Our target is ribosomal RNA large subunit methyltransferase H from Desulfonatronum.

Here is its sequence: MKSICCLAVGRLKTPHWVAAAEHYVKLISRFTRLDQSVVKDAPGHLSPEARNEFEGRALLVGLGPKDLLLGLDVRGHAYSSEGFSAAMAQWLEDPVRRPCFVIGGAYGLSPPVLDRSDRLISLGTMTLPHELARVVLFEQIYRAMTILRGTGYHH

And here is the minibinder we start from: VSEESRRRAVERAFALLDAYPYDGDEAELVREFRRGYREGGYSLDITESLVAVFLLLVAYRRANA

Predicted structure:
């Protein structure tokens, strides 16, 4: 069974977002494993640019050549639910690489992470609060899996 | 499933969210999101995902009340 990776800046801290994320990870596990990794937030005293660079370097260390890197960015491709499901099917069929979603911190993904990304993906055109965005990503992954396997969660 | 049927399901989800007393930031997010959806600012696809997440939040709060 091929796994999916999520590499993010910072742990979820708000109890209800932790619970919601755990809920969708459990639901996803019925279809495939979702491996989660986090890197530490940059020190708060750094400028926004320096924090972005610090976090970007940490994210790049966590990635290897066998990661099909899917960077979350508002300027990325915005999928319909069916389109995301079809894209997920193609990413899961990659013979060598596994899909790895990368979520930046408060200042988004650094230019080196954007350049490393094999695809940029948008969850929509609006900015979501950081923790909500991560939960929405997990719901979208679950929804895509239900469409692929025909379980009826999505219409 | 038709787009009309999907829109009706989303409106039913918002009705369920209206029946739950929210406080704080989450209540403001739900209200802002509903306004944006009704004014055409949010796609049906993202709206379906967001209402599913907020309904889960309702369930979480009931379990931890």
């Amino acid at each position: 069974m091929k796994s999916i990776c999520c590499l993010a800046v910072g742990r979820l801290k708000t109890p209800h977002w932790v619970a919601a994320a755990e809920h969708y990870v459990k639901l996803i596990s019925r279809f495939t494993r979702l491996d989660q990794s986090v890197v530490k937030d940059a020190p708060g005293h750094l400028s926004p640019e320096a924090r972005n660079e610090f976090e970007g370097r940490a994210l790049l260390v966590g990635l290897g050549p066998k990661d099909l890197l899917l960077g979350l960015d508002v300027r990325g491709h915005a999928y319909s639910s069916e389109g995301f499901s079809a894209a997920m099917a193609q990413w899961l069929e990659d013979p060598v690489r596994r899909p790895c979603f990368v979520i930046g911190g408060a200042y988004g993904l650094s230019p080196p992470v954007l350049d490393r990304s094999d695809r940029l993906i948008s969850l929509g055109t609006m900015t979501l609060p950081h923790e909500l965005a991560r939960v929405v990503l997990f719901e979208q992954i679950y929804r895509a899996m239900t469409i692929l396997r025909g379980t009826g969660y999505h219409h | 499933v038709s787009e009309e049927s999907r829109r009706r399901a989303v409106e039913r989800a918002f009705a369920l969210l209206d029946a739950y007393p929210y406080d704080g930031d989450e209540a403001e997010l739900v209200r802002e999101f509903r306004r944006g959806y009704r004014e055409g600012g949010y796609s049906l696809d993202i709206t379906e995902s967001l209402v599913a997440v907020f309904l889960l939040l309702v369930a979480y709060r009931r379990a931890n009340a």

Every structure and every change in binding we discuss is a computer prediction, with nothing measured in the lab.

## Candidate 1: Arg6Asn

We begin with Arg6Asn, in the binder's first helix, where the arginine rests against the target's His155. Our baseline is always the best design so far, which for now means the starting one.

The Arg6Asn variant is predicted to engage the target less strongly than the baseline does, so arginine stays. Asparagine finds no lasting partner, probably because it is too short. New contacts elsewhere, including a backbone hydrogen bond from binder Gly41 to target Thr125, apparently fail to compensate.

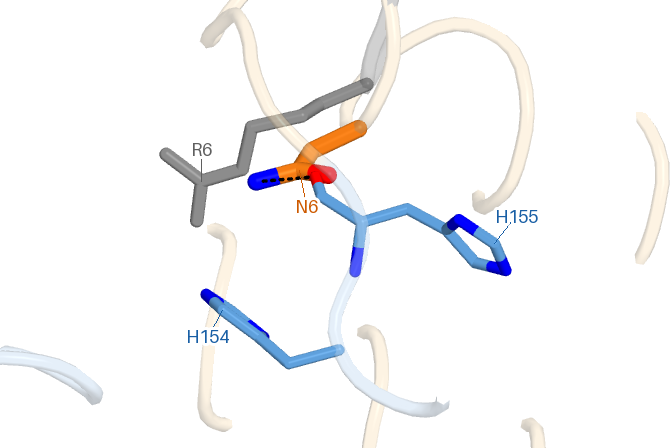
Here is Arg6Asn, with the old side chain in gray, the new one in orange, and target His154 and His155 in blue. Only one of the repeated predictions is pictured each time, with dashes for its possible hydrogen bonds; only those that persist from model to model count as bonds in the text.

## Candidate 2: Val53Trp

Now we move to the binder's third helix for Val53Trp. This valine nestles among the target's Tyr24, Val135, Val136 and Glu139.

The verdict on predicted binding: much worsened, and we keep valine. The binder can no longer be placed on the target with confidence. A hollow that suits a small, branched side chain likely has no room for tryptophan's double ring.

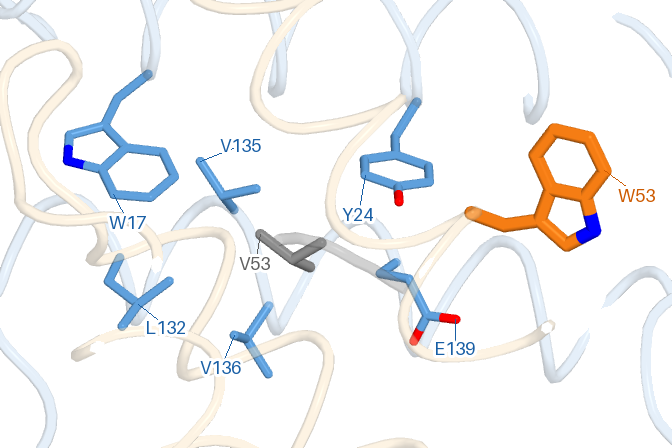
Val53Trp is laid onto the baseline's pose, among target Trp17, Tyr24, Leu132, Val135, Val136 and Glu139.

## Candidate 3: Ile46Trp

Near the start of the same helix, Ile46Trp replaces an isoleucine that leans on the target's Leu123.

This variant is one to drop, as it is predicted to bind far worse. We get no reliable arrangement of the two proteins to inspect. I suspect isoleucine makes a close hydrophobic fit with that leucine, which a broad, rigid ring cannot reproduce.

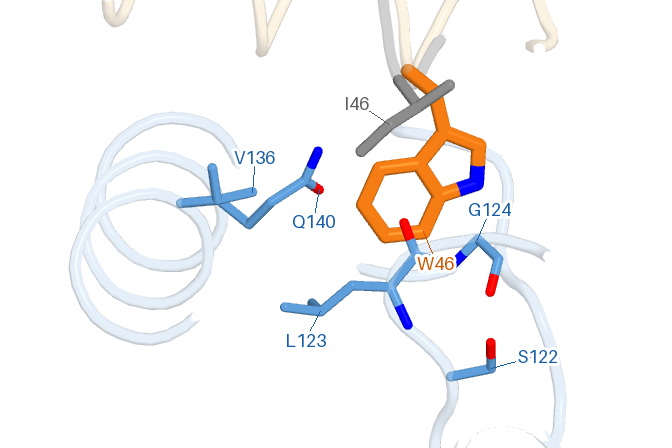
Ile46Trp is overlaid on the baseline's pose, beside target Ser122, Leu123, Gly124, Val136 and Gln140.

## Candidate 4: Ser49His

One turn along, we have Ser49His. The binder's serine hydrogen bonds to the target's Glu139 and Gln140, and also sits snugly against that glutamine.

We expect the Ser49His variant to engage the target far less strongly than the baseline, so serine remains. Its position on the target becomes uncertain. Histidine can form hydrogen bonds too, but its ring may simply be too big for the space a hydroxyl occupies.

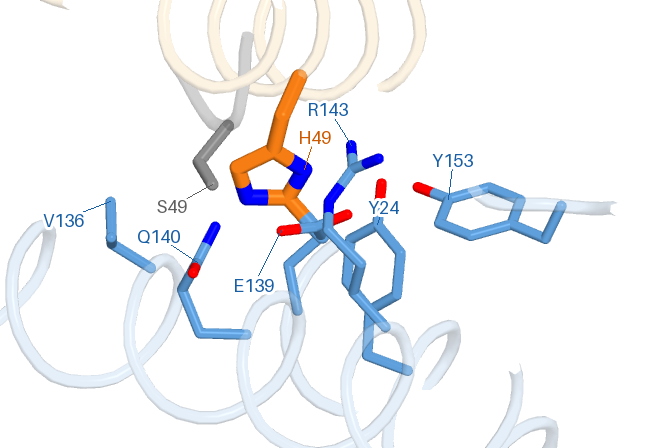
We see Ser49His with target Tyr24, Val136, Glu139, Gln140, Arg143 and Tyr153.

## Candidate 5: Leu57Met

Further along the third helix comes Leu57Met, at a leucine that lies against the target's His16 and Trp17.

For Leu57Met, the computed verdict is much weaker binding, and the baseline stands. No dependable complex emerges, so contacts cannot explain why so mild a substitution costs so much. Both side chains are hydrophobic, which suggests that leucine's branched shape matters here and that flexible methionine is a poor stand-in.

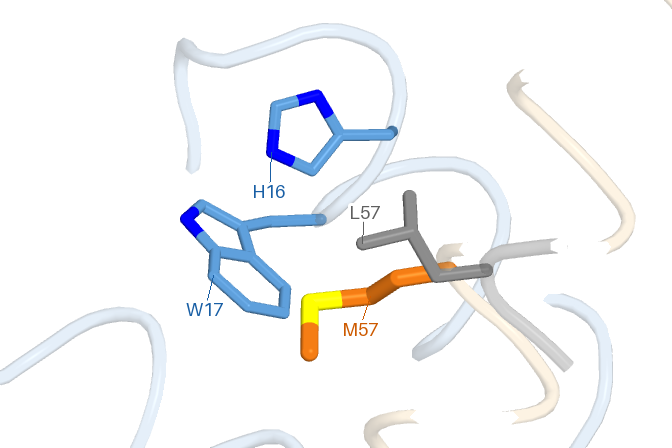
Leu57Met appears next to target His16 and Trp17.

## Candidate 6: Glu32Gln

Glu32Gln takes us to the binder's second helix. It swaps a negative charge for a neutral amide at a residue that has no consistent contact with the target.

This one is a keeper: it is predicted to bind better and becomes our baseline. Glutamine has no regular partner on the target either. Elsewhere, binder Gly41 gains a backbone hydrogen bond with target Thr125, while binder Arg6 leaves target His155. That same hydrogen bond appears with Arg6Asn, so it does not guarantee a gain. The benefit may be indirect, perhaps through the binder's charge balance.

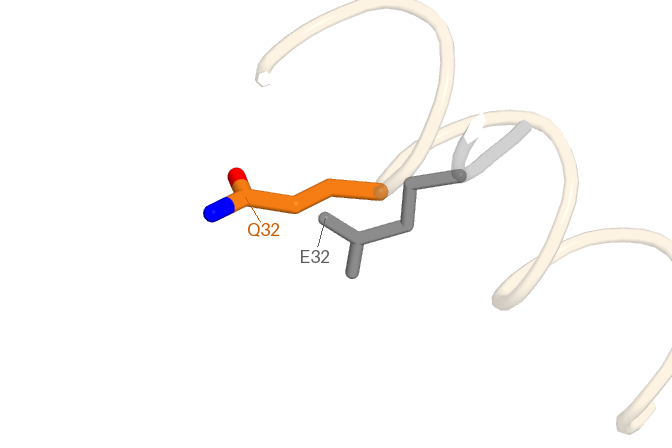
Glu32Gln is shown with no target residue near enough to draw.

## Candidate 7: Phe54Leu

With Gln32 in place, we try Phe54Leu in the third helix. The phenylalanine ring presses against the target's Trp17 and Leu132.

The Phe54Leu variant is modelled as engaging the target less strongly than the baseline, and we leave it behind. Leucine holds on to neither partner. It is still hydrophobic, but seems to lack the reach and flat surface needed to bridge them.

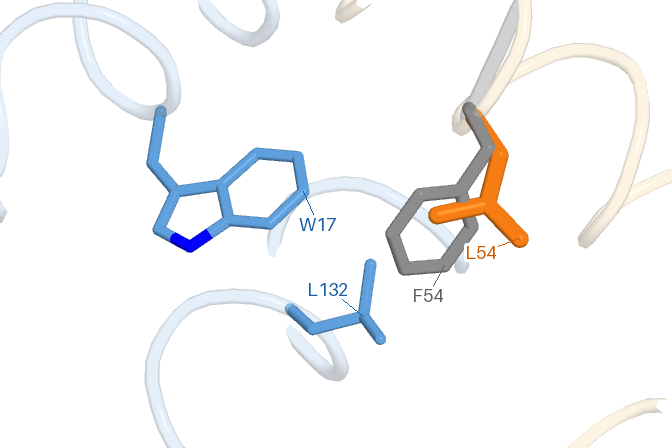
Here Phe54Leu is drawn with target Trp17 and Leu132.

## Candidate 8: Tyr42Trp

Tyr42Trp sits in the loop between the binder's second and third helices. In the current baseline, the tyrosine lies along the target's Gly124, Met126 and Leu128.

Our verdict from the prediction: binding worsens, so tyrosine stays. Tryptophan touches the same residues, and binder Ala52 picks up a contact with target Glu139, but the backbone hydrogen bond from binder Gly41 to target Thr125 disappears. The larger ring may nudge the loop out of alignment.

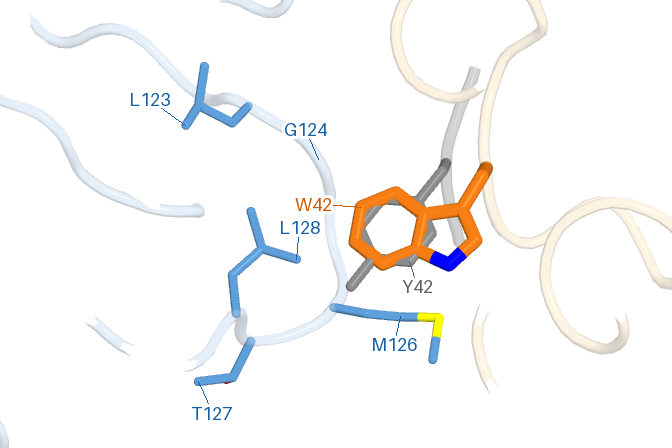
This view shows Tyr42Trp with target Leu123, Gly124, Met126, Thr127 and Leu128.

## Candidate 9: Phe54His

We return to the binder's phenylalanine that meets target Trp17 and Leu132. Phe54His gives it a smaller, polar ring.

We drop this variant, since its predicted binding is far worse. Histidine still touches both partners, yet the target's His16 loses its hydrogen bond with binder Glu26 and its contact with binder Tyr60. Burying polar nitrogens in a greasy patch is probably costly. Taken with the leucine result, this suggests that size matters at position 54 and hydrophobicity matters more.

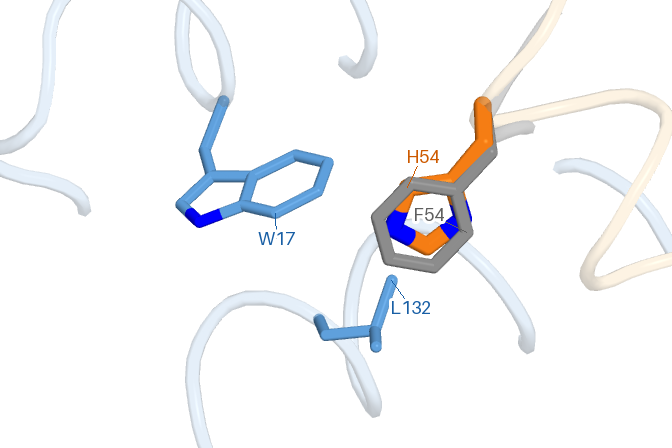
Phe54His is shown beside target Trp17 and Leu132.

## Candidate 10: Ser49Asn

Next is Ser49Asn, which puts a small amide where the binder's serine hydrogen bonds to target Glu139 and Gln140.

The Ser49Asn variant is predicted to engage the target far less strongly than the baseline, and we set it aside. There is no trustworthy bound structure. As with histidine, being polar is not enough, and even this modest extra bulk may be more than the site can take.

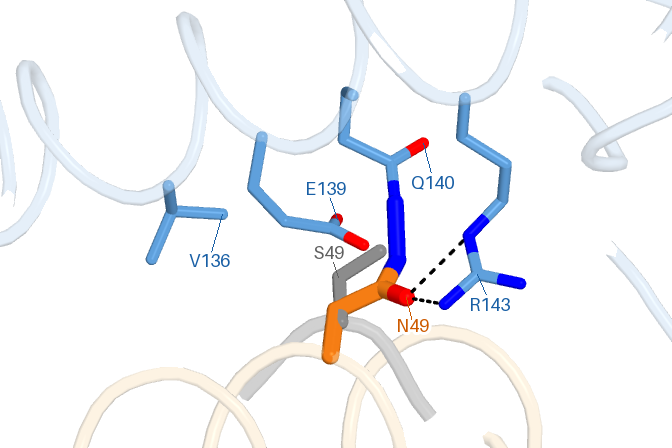
Around Ser49Asn we see target Val136, Glu139, Gln140 and Arg143.

## Candidate 11: Leu50Ala

Next door in the third helix, Leu50Ala trims a leucine that contacts the target's Leu128 and Val136.

The computed verdict on Leu50Ala: binding is much worse, and leucine is retained. The binder has no well-defined place on the target. Alanine's methyl group would likely leave a gap over those hydrophobic residues, so shrinking a side chain on this helix can be costly too.

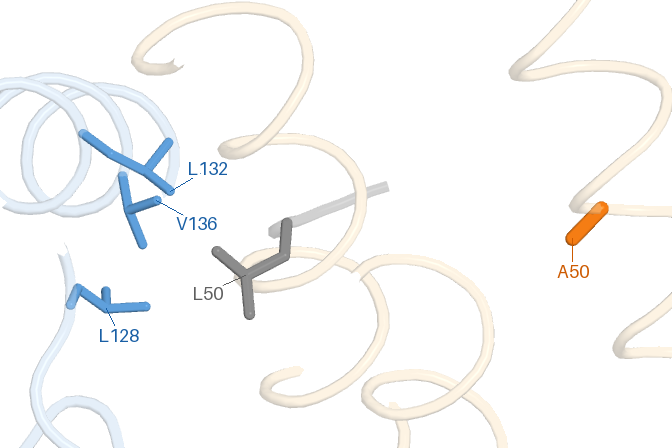
Leu50Ala is placed on the baseline's pose, with target Leu128, Leu132 and Val136.

## Candidate 12: Leu56Phe

Now consider Leu56Phe. This leucine in the binder's third helix faces a target helix, touching Ala20, His23 and Tyr24.

The variant is a keeper, with better predicted binding, and Phe56 joins Gln32 in the baseline. The ring keeps target Ala20 and His23 and trades Tyr24 for Ala19. Those small alanines plausibly leave a shallow shelf that a flat ring covers well. Elsewhere, binder Ala52 gains a contact with target Glu139, while the binder's loop gives some ground: Gly41 loses its backbone-to-backbone bond with target Thr125, and Tyr42 leaves target Leu128.

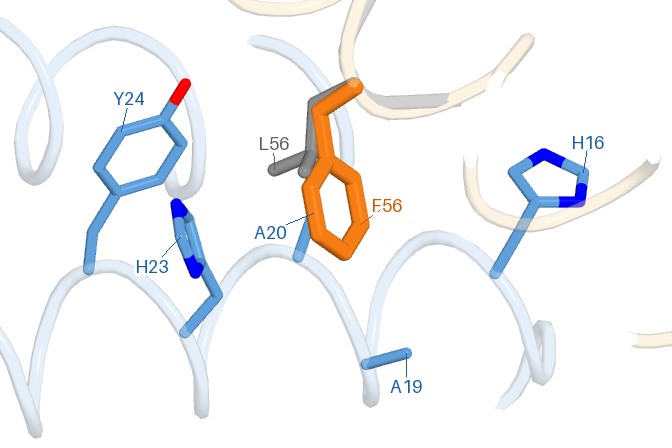
Leu56Phe is seen with target His16, Ala19, Ala20, His23 and Tyr24.

## Candidate 13: Ile46Gln

Ile46Gln revisits the binder's isoleucine beside target Leu123, this time with a flexible, polar side chain.

In the prediction, this variant engages the target far less strongly than the baseline, so we stay with isoleucine. How it would sit is unresolved. With both tryptophan and glutamine faring badly, I infer that this position needs something compact as well as hydrophobic.

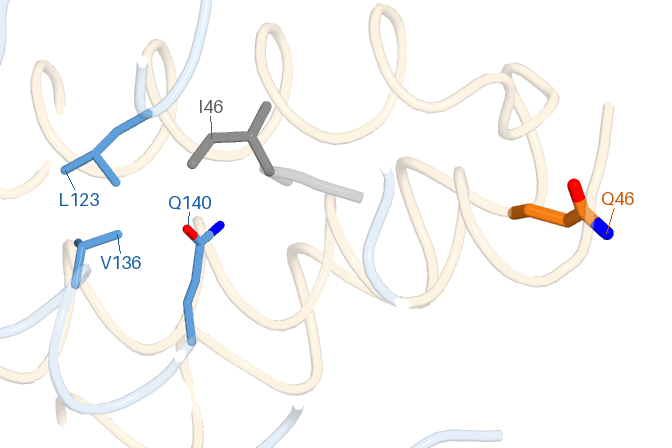
Ile46Gln is laid onto the baseline's pose, near target Leu123, Val136 and Gln140.

## Candidate 14: Tyr37Phe

Tyr37Phe removes just a hydroxyl group from the binder's second helix. This tyrosine makes no persistent contact with the target.

The verdict on modelled binding: much worsened, so the tyrosine is kept. The binder no longer docks convincingly, and interface contacts offer no explanation. The hydroxyl might help hold the binder's own fold together, though that is a guess.

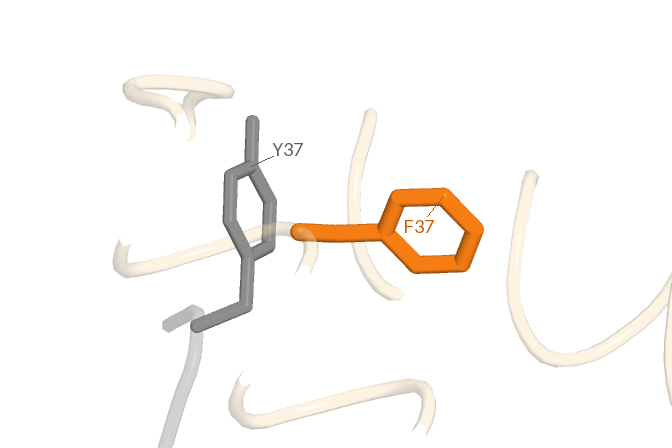
Tyr37Phe is overlaid on the baseline's pose, with no target residue close enough to show.

## Candidate 15: Tyr22Phe

Tyr22Phe makes the same chemical change in the loop after the binder's first helix. This tyrosine also lacks a stable partner on the target.

We keep this variant, which is expected to bind better, so the baseline now carries Phe22, Gln32 and Phe56. Phenylalanine gains no lasting hold on the target, and the contacts leave the improvement unexplained. Perhaps a more hydrophobic ring settles better into the binder itself.

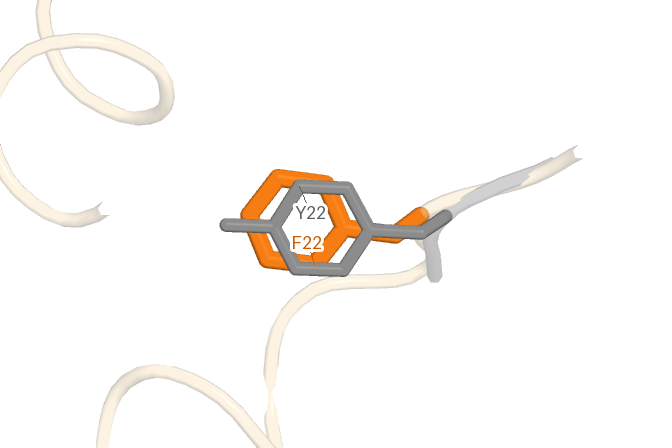
Here is Tyr22Phe, with no target residue within drawing distance.

## Candidate 16: Glu26Asp

Early in the binder's second helix, Glu26Asp shortens an acidic side chain that hydrogen bonds to the target's His16.

The Glu26Asp variant is computed to engage the target less strongly than the baseline, and glutamate stays. Aspartate only grazes His16, so it seems to have the charge without the reach. Binder Tyr42 and Leu50 gain contacts with target Leu128 and Leu132, respectively, but these apparently do not make up for the hydrogen bond.

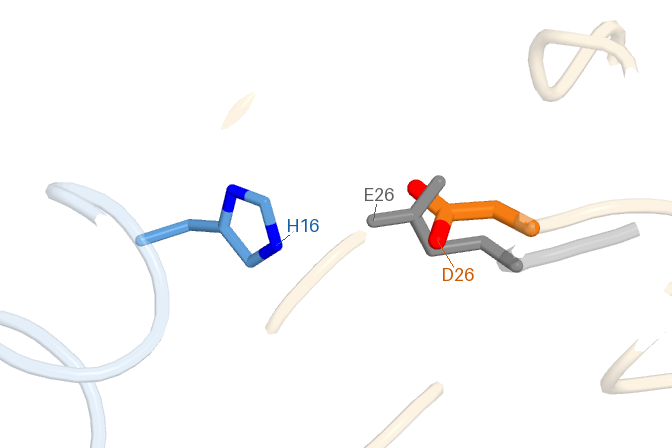
Glu26Asp is drawn alongside target His16.

## Candidate 17: Ser49Asn

Ser49Asn comes up again, now in a binder that has acquired Phe22 and Phe56. The serine still hydrogen bonds to target Glu139 and Gln140.

The predicted verdict: binding is again much worse, and the baseline is unchanged. Once more we have no credible placement of the binder. Gains elsewhere do not rescue this substitution, which points to a local problem of fit.

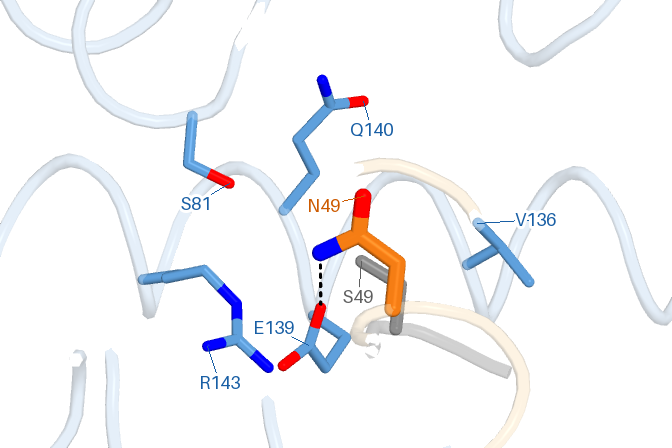
This view of Ser49Asn includes target Ser81, Val136, Glu139, Gln140 and Arg143.

## Candidate 18: Ser49Arg

Ser49Arg puts a long, positively charged side chain in place of that same serine, whose target partners are Gln140 and the negatively charged Glu139.

This is a variant to drop, with far worse predicted binding. Arginine keeps the hydrogen bond and packing with Gln140 and reaches over to bond with the backbone of target Tyr79, but it forms no bond with Glu139. Binder Val53 also loses contact with target Tyr24. Every replacement we have seen here is larger than serine, so crowding is the likeliest common cause.

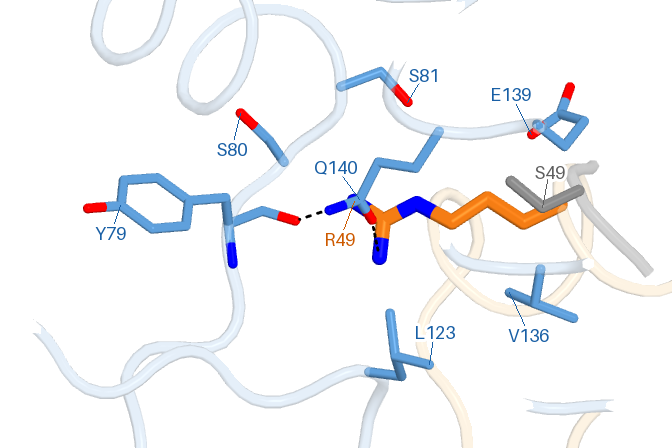
Ser49Arg is shown among target Tyr79, Ser80, Ser81, Leu123, Val136, Glu139 and Gln140.

## Candidate 19: Phe56Asn

Phe56Asn places a small amide in the binder's third helix, where the ring covers target Ala19, Ala20 and His23.

The Phe56Asn variant is predicted to engage the target far less strongly than the baseline, so phenylalanine remains. Asparagine touches only His23. Although binder Phe14 now meets target Trp17, binder Leu29 comes away from target Pro129, and binder Gly41 and Arg61 lose their hydrogen bonds to target Thr125 and His16, respectively. Hydrophobic cover at position 56 probably helps seat the whole binder.

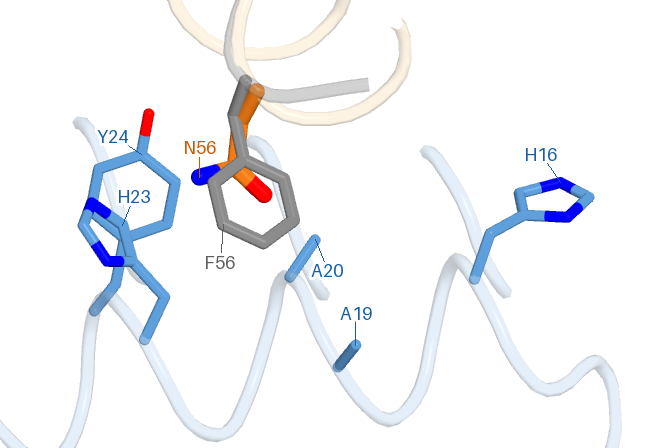
Phe56Asn appears with target His16, Ala19, Ala20, His23 and Tyr24.

## What this target wants from a binder

Our best design carries Tyr22Phe, Glu32Gln and Leu56Phe, and it is predicted to bind far better than the starting one, with a confidently modelled interface.

Here is its sequence: VSEESRRRAVERAFALLDAYPFDGDEAELVRQFRRGYREGGYSLDITESLVAVFLFLVAYRRANA

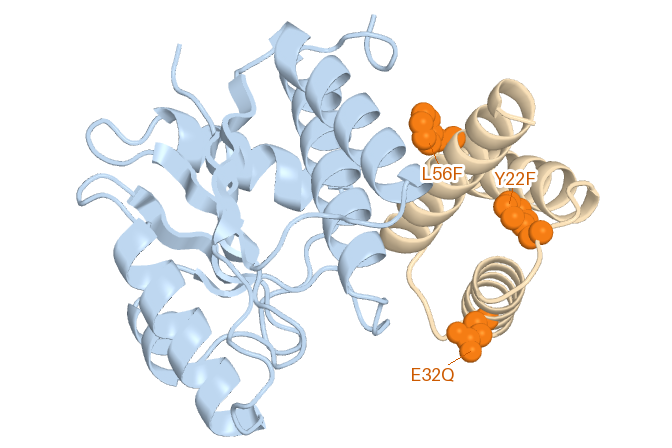
In the whole final complex, the target is pale blue, the binder is pale orange, and orange spheres mark Tyr22Phe, Glu32Gln and Leu56Phe.

The predictions favor a binder whose third helix carries most of the interface, with hydrophobic side chains closely matched to the space available. They favor compact Ile46 against target Leu123, Leu50 over target Met126 and Leu128, and small Val53 among target Trp17, Tyr24, Val135, Val136 and Glu139. They prefer phenylalanine at binder position 54, against target Trp17 and Leu132, and again at 56, across target Ala19, Ala20 and His23. At 57, beside target His16, leucine does much better than methionine.

For polar contacts, the predictions favor a little serine at binder position 49, bonding to target Glu139 and Gln140, and a glutamate at 26, long enough to reach target His16. In the binder's loop, they prefer Tyr42 to tryptophan beside target Met126. Binder Asp45 and Arg61 also hydrogen bond to target Ser81 and His16, respectively, though no candidate tests them. Away from the interface, Phe22, Gln32 and Tyr37 are favored in the binder, for reasons the contacts do not reveal.

What the predictions advise us to avoid is extra bulk at binder positions 46, 49 and 53, polar side chains at 46, 54 and 56, and shorter ones at 26, 50 and 54.